# Editing a nanobody against a Legionella TIGR02444 family protein

The starting design is a nanobody (VHH) modeled against a TIGR02444 family protein from Legionella. Its three binding loops, CDR1 to CDR3, meet the target's helices and adjoining loops.

Target: MINELTNPFWDYSLTLYAHEEVRQLCLDLQDSYNANVNIVLWCCWYAAEKGLVSQELLQQILMHNTPWHQHVTCQLRHARQWLKKNQSNELVEPYGQQILQLEITSEAFQQKQLYELSLAQKKTNHNHNKVEAARVNLECYFATLATKVSKHHWHLTTTILLSKME

Starting design: QVQLVESGGALVQPGGSLRLSCAASGFTISSATVRWYRQAPGKEREWVAGMNNINNIISYEDSVKGRFTISRDDARNTVYLQMNSLKPEDTAVYYCNVYYRGEYWGQGTQVTVSS

Predicted structure:
């Protein structure tokens, strides 16, 4: 099932998420700023593959992605987290694992949508430093968040996430 | 053309209340992220509160939680900051900041809390 959703952006995300420090940074951004990790990783992937995200594309991404993220992915995550905290035992653990698989599939749906919207865009990263382009893309995304991303988390984003794009 | 006009800043006594307004033109507020910042004399501009109108997430800086409330009126294309239980340390110029296909700032409105 998830194999039918895979794409180059999904594969890119898996390579970054193989690093524990990247996973922890993304969790911190999610918890502190309500950031969507799929869009964070997409900003990096898009920088490498296409270049800078236009303001119009960013707006389309947010409008298309928000309902699915809020009503599917976040709800599955909350259910899984509650079970882990309150009902962790041998009878419930396999159920929690099934919910985790649905949550991961729901993220794959988000990433497929982001990938497909990106296909229509012209490549603009001729001779660009892809790390610098990713920083600019993330600046644009973080500017849409209700909470201001702190200097500390920008330092971590640079040293942990952007450093892996080499 | 995007324009932001803040209003409502005044001199008030400690414990008082004010409502700041940020009237927007040139775009629809319901698709934007709106933030309030403040800058006290001799300090850096700091984030106070924010509202992402696409996902309806609202957030506050810790020192204002429970005292300040951000809200919007889509018919007037305006965002508000209700400030209750004001303290001398809330004295600052308050700025409206909007992200909608770019970042925009208002000119600021002065809030002074003193006895």
């Amino acid at each position: 099932m998830i194999n039918e959703l895979t794409n180059p952006f999904w594969d890119y995300s898996l390579t970054l998420y193989a690093h524990e420090e990247v996973r922890q940074l993304c969790l911190d951004l999610q918890d502190s700023y309500n950031a969507n990790v799929n869009i964070v990783l997409w900003c990096c992937w898009y920088a490498a593959e296409k270049g800078l995200v236009s303001q119009e594309l960013l707006q389309q991404i947010l409008m298309h992605n928000t309902p699915w993220h809020q009503h599917v992915t976040c709800q599955l995550r909350h259910a899984r987290q509650w079970l882990k905290k309150n009902q962790s035992n041998e009878l419930v653990e396999p159920y929690g694992q099934q919910i985790l698989q649905l949550e991961i599939t729901s993220e794959a749906f988000q990433q497929k949508q982001l990938y497909e919207l990106s296909l229509a865009q012209k490549k603009t990263n001729h001779n660009h430093n892809k790390v610098e382009a990713a920083r600019v893309n993330l600046e644009c995304y973080f500017a849409t968040l209700a909470t201001k991303v702190s200097k500390h988390h920008w330092h971590l984003t640079t040293t942990i996430l952007l450093s892996k794009m080499e | 053309q995007v324009q932001l006009v803040e209003s409502g800043g005044a001199l008030v006594q400690p414990g008082g209340s004010l409502r700041l307004s940020c009237a927007a033109s040139g775009f629809t507020i319901s698709s934007a992220t709106v933030r309030w910042y403040r800058q006290a004399p001799g300090k850096e501009r700091e984030w106070v509160a924010g509202m992402n109108n696409i996902n309806n997430i609202i957030s506050y800086e810790d020192s204002v939680k429970g005292r300040f409330t951000i809200s919007r009126d889509d018919a007037r294309n305006t965002v508000y900051l209700q400030m209750n239980s004001l303290k001398p340390e809330d004295t600052a110029v308050y700025y409206c900041n909007v992200y909608y296909r770019g970042e925009y700032w208002g000119q600021g409105t002065q809030v002074t809390v003193s006895s």

Numbering is sequential along each chain. The binder's T33, R35, W47 and N52 hydrogen-bond to the target backbone between F142 and A146. Binder I54 rests on target L62 and M63, while binder Y99 and R101 meet target Q55.

All structures and binding effects here are computed, and none has been tested by experiment. Each step edits the current lead, the best design so far.

## Step 1: G to Y at position 50, I to L at position 54, Y to T at position 100, R to Y at position 101

What do these CDR2 and CDR3 edits do?

Prediction: Predicted affinity falls sharply, and no reliable pose emerges. Binder G50 only grazes target A146, but a ring may not fit there. The I54 and R101 contacts are also disturbed, so the cause is uncertain.

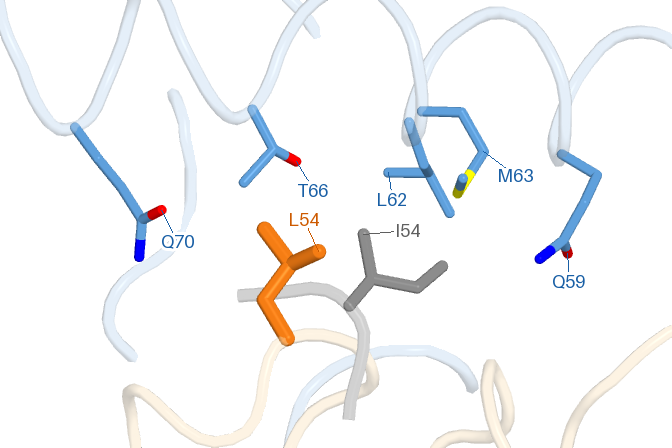
I to L at position 54, overlaid on the earlier pose near target L62 and M63, with the old side chain gray, the new orange and target residues blue. These views use one predicted model apiece and draw its polar contacts as dashes; the text goes by what most predictions agree on, which may be fewer bonds.

## Step 2: Y to N at position 99

How does a smaller CDR3 side chain fare?

Prediction: The calculation strongly disfavors it and yields no dependable pose. Binder Y99 hydrogen-bonds to target Q55 and covers target A143 and T144. In this setting, asparagine may be too short to replace those contacts.

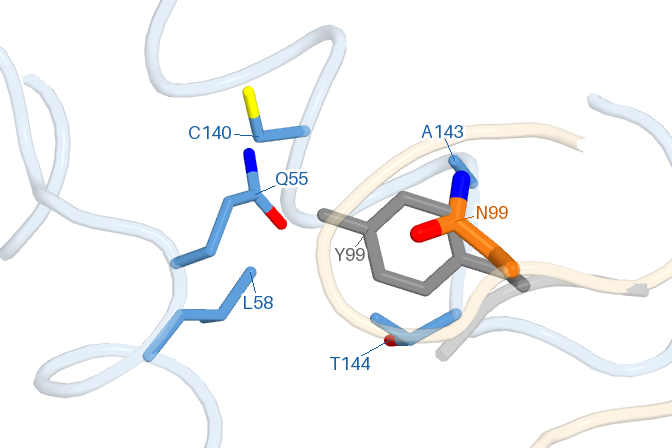
Y to N at position 99, overlaid on the earlier pose near target Q55, A143 and T144.

## Step 3: G to R at position 50, N to I at position 55, I to M at position 57, S to T at position 59

What follows from reworking CDR2?

Prediction: Binding is far less likely, by the model, and the pose is unresolved. Arginine may crowd target A146, though the edits also affect residues touching target Q70, N34 and T147.

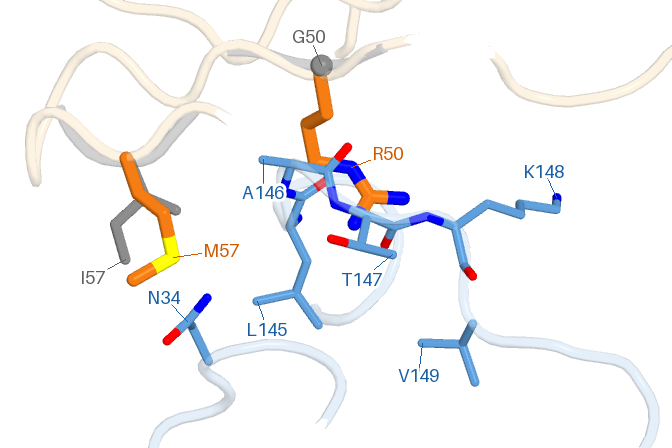
G to R at position 50 and I to M at position 57, overlaid on the earlier pose near target N34 and A146.

## Step 4: I to T at position 54, N to Q at position 55, Y to Q at position 99, R to T at position 101

Does this polar set help or hurt?

Prediction: It is expected to hurt badly, with no trustworthy pose. Replacing binder I54 and Y99 plausibly strips nonpolar cover from target L62, M63 and A143, but no edit is isolated.

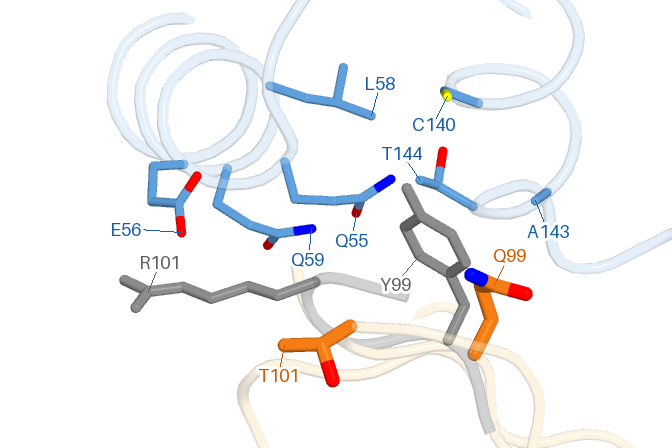
Y to Q at position 99 and R to T at position 101, near target Q55, Q59 and A143.

## Step 5: G to L at position 50, N to L at position 52

What do these leucines do in CDR2?

Prediction: Predicted affinity is much lower, and the binder finds no clear placement. Leucine cannot make the hydrogen bond from binder N52 to the target T144 backbone, and it adds bulk beside target A146.

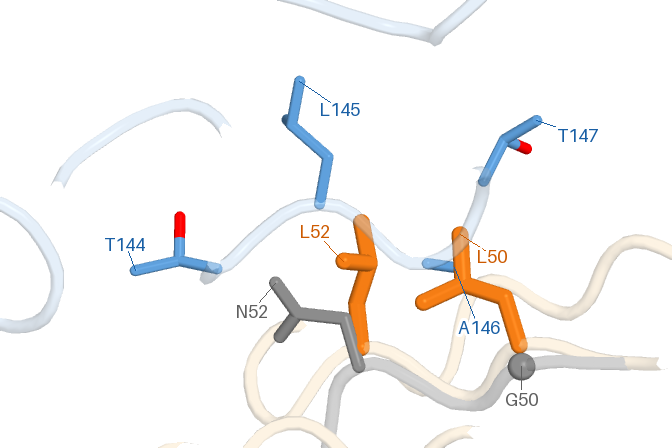
G to L at position 50 and N to L at position 52, overlaid on the earlier pose near target T144 and A146.

## Step 6: I to S at position 54, N to Y at position 55, S to G at position 59, R to Y at position 101

How does this mix of sizes compare?

Prediction: It is heavily disfavored by the calculation, without a settled pose. Serine offers target L62 and M63 little surface, and glycine lacks the hydroxyl for bonding to target T147. Either could contribute, as could the tyrosines.

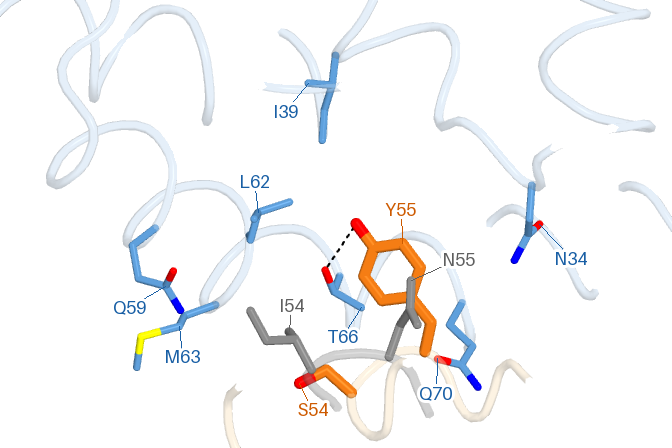
I to S at position 54 and N to Y at position 55, near target L62, M63 and Q70.

## Step 7: R to S at position 101

What happens when this CDR3 side chain shortens?

Prediction: Predicted affinity falls, and the pose is uncertain. Binder R101 leans on target Q55, a helix that serine probably struggles to reach.

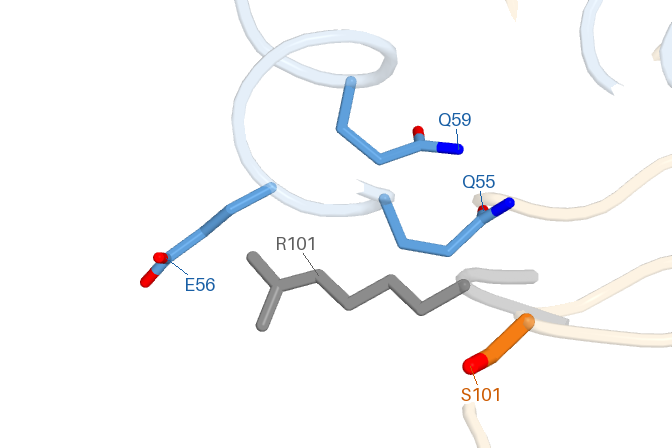
R to S at position 101, near target Q55, E56 and Q59.

## Step 8: N to F at position 52, I to P at position 57, R to N at position 101, G to K at position 102

How do these loop edits fare together?

Prediction: They are expected to hurt severely, and no convincing pose appears. Phenylalanine cannot keep the bond to target T144, and proline may distort CDR2 near target N34. The CDR3 edits near target Q55 further cloud the cause.

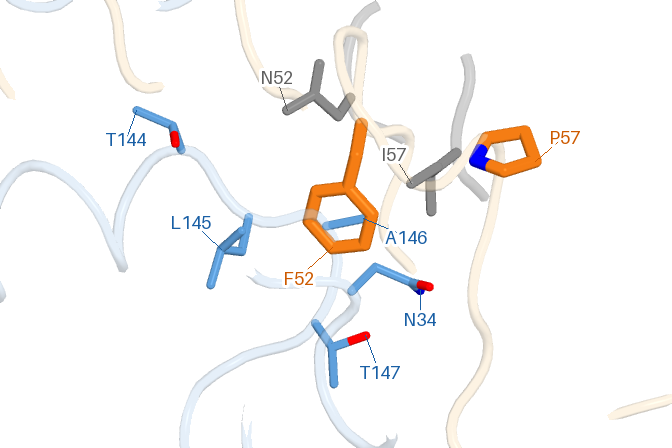
N to F at position 52 and I to P at position 57, overlaid on the earlier pose near target N34 and T144.

## Step 9: S to T at position 31, N to Q at position 55, I to D at position 57, Y to N at position 99

What comes of editing every loop?

Prediction: Predicted affinity rises, and this becomes the current lead. The longer binder Q55 keeps its backbone bond to target Q70, touches target L62 and hydrogen-bonds to target T144. Binder D57 adds contact with target A146, while T31 still only brushes target Q59.

Binder N99 retains only its contact with target A143. That edit is disfavored alone, so its companions apparently compensate, though their shares are unknown.

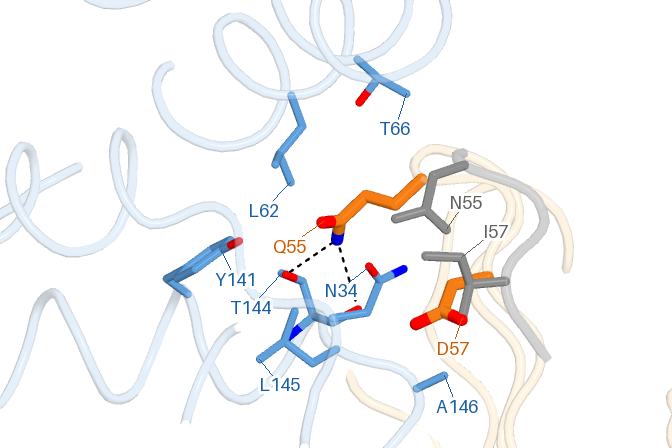
N to Q at position 55 and I to D at position 57, near target N34, L62, T144 and A146.

## Step 10: N to V at position 52

Does valine suit this CDR2 site?

Prediction: By the model, the design is much less likely to bind and has no reliable pose. The lost bond to the target T144 backbone is a likely cause, consistent with the leucine and phenylalanine variants.

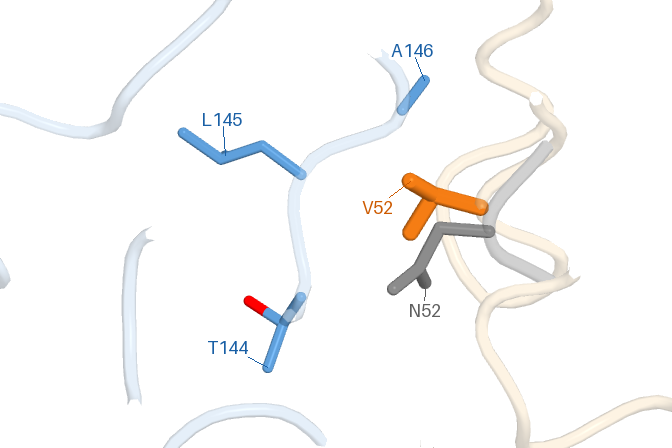
N to V at position 52, near target T144, L145 and A146.

## Step 11: T to V at position 33

What does swapping a CDR1 hydroxyl for a methyl do?

Prediction: Predicted affinity drops steeply. Valine still sits against target T144 but cannot hydrogen-bond to its backbone, and binder Q55 loses its bond to that backbone too. With shape nearly unchanged, the hydroxyl appears to be what matters.

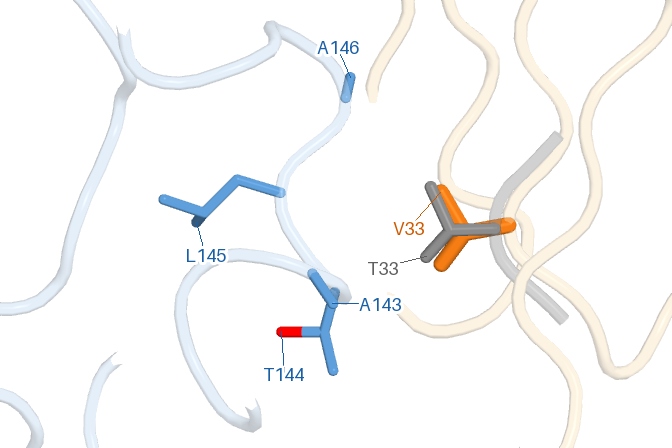
T to V at position 33, near target A143 and T144.

## Step 12: Q to F at position 55

How does an aromatic ring fare here in CDR2?

Prediction: The calculation disfavors it. The ring lies against target L62 and T66 but gives up the hydrogen bonds to target T144, and binder N56 loses target Q70. The added packing seemingly cannot repay those polar contacts.

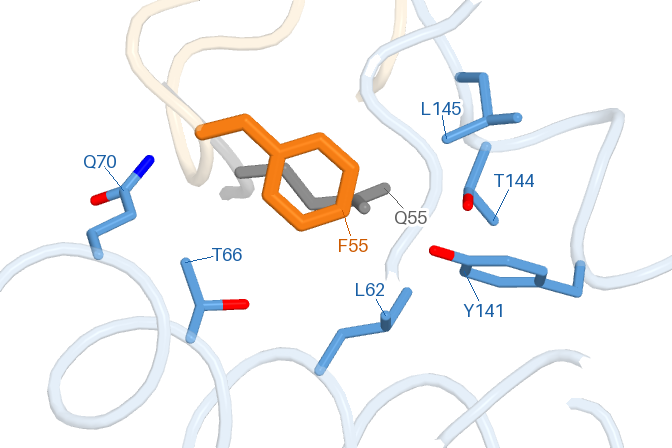
Q to F at position 55, near target L62, T66 and T144.

## Step 13: N to I at position 99

What does a branched, nonpolar CDR3 residue do?

Prediction: Predicted affinity is higher, making this the current lead. Isoleucine covers target T144 as well as A143, and their methyl groups probably suit it. Binder T31 gains contacts with target Q59 and M63, and binder R35 no longer has its charge near target K148. Binder Q55 loses its hold on target L62 and the T144 backbone.

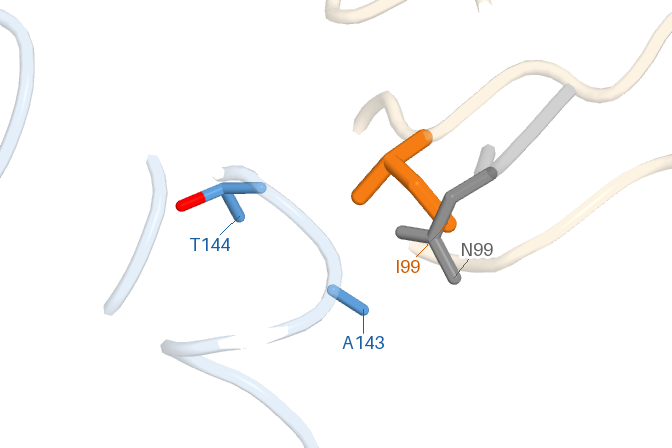
N to I at position 99, near target A143 and T144.

## Step 14: T to S at position 31, N to A at position 56, D to I at position 57, I to Y at position 99

What if some starting residues return alongside an alanine?

Prediction: Binding becomes far less likely, by the model. Binder Y99 regains its bond to target Q55, but S31 loses the contacts with target M63 and largely with Q59. Binder I57 touches target N34 instead of A146, and binder R35 and Q55 lose backbone bonds. Position 56 has no steady contact either way, and no single edit can be blamed.

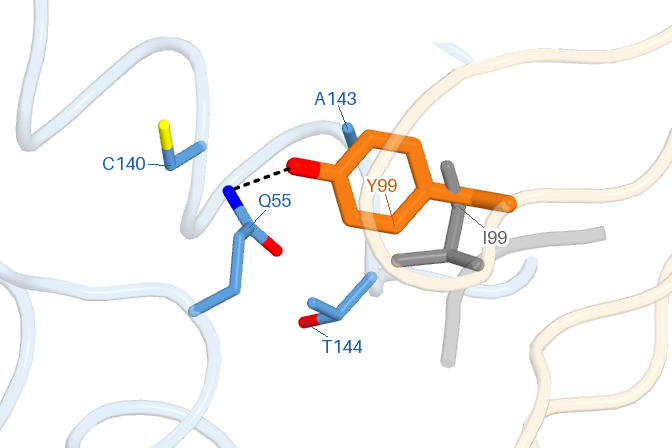
I to Y at position 99, near target Q55, A143 and T144.

## Step 15: R to K at position 35, R to Y at position 101

What follows from replacing these arginines in CDR1 and CDR3?

Prediction: The calculation favors the pair, which becomes the current lead. Binder K35 keeps bonds to the backbone of target A143 and L145, dropping those to F142 and T147. Binder Y101 lies along target E56 and Q59 and bonds to Q59 through its backbone, while binder D57 gains a bond to target N34. The ring's broader contact may help, but neither edit is isolated, and Y101 also appears in disfavored sets.

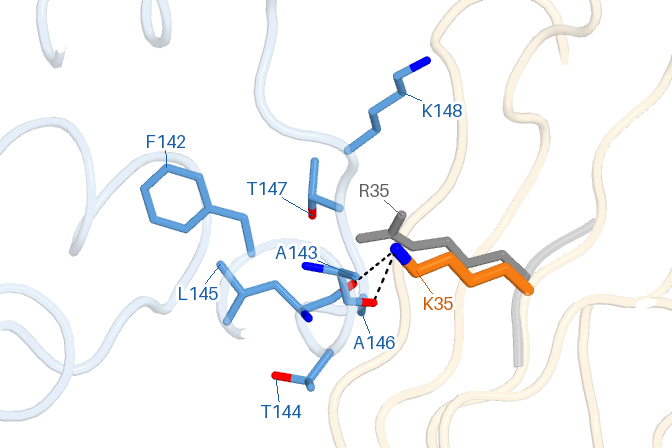
R to K at position 35, near target A143, L145 and K148.

## The resulting design

The best design carries the edits of steps 9, 13 and 15, leaving binder T31, K35, Q55, D57, I99 and Y101. Its predicted affinity is much higher than the start's, and its modeled interface is confident.

Final design: QVQLVESGGALVQPGGSLRLSCAASGFTISTATVKWYRQAPGKEREWVAGMNNIQNDISYEDSVKGRFTISRDDARNTVYLQMNSLKPEDTAVYYCNVIYYGEYWGQGTQVTVSS

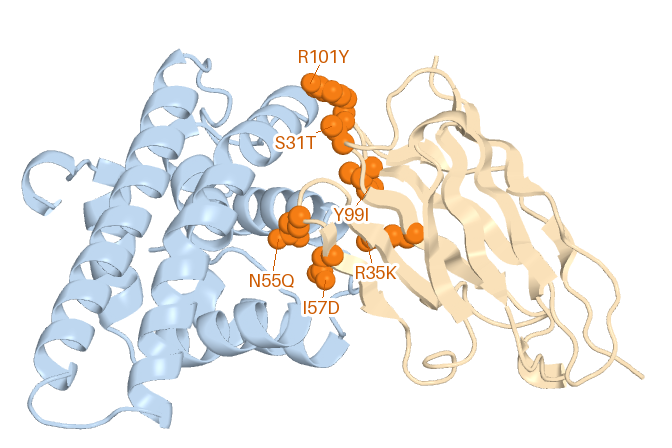
The final complex, with the target pale blue, the binder pale orange and side chains that differ from the start as orange spheres.

## What this target wants

The predictions favor hydrogen bonds to the target backbone from A143 to A146, supplied by binder T33, K35, W47 and N52. Valine at position 33 or 52 is strongly disfavored.

Around that core, they favor nonpolar I99 over target A143 and T144, and polar Q55 over phenylalanine. The best design also has binder I54 against target L62, M63 and T66, D57 and S59 bonding to target N34 and T147, and T31 and Y101 against target Q59.

The calculations argue against serine at position 101 and, less certainly, against bulk at position 50 or small polar residues at 54, which are tried only in combinations.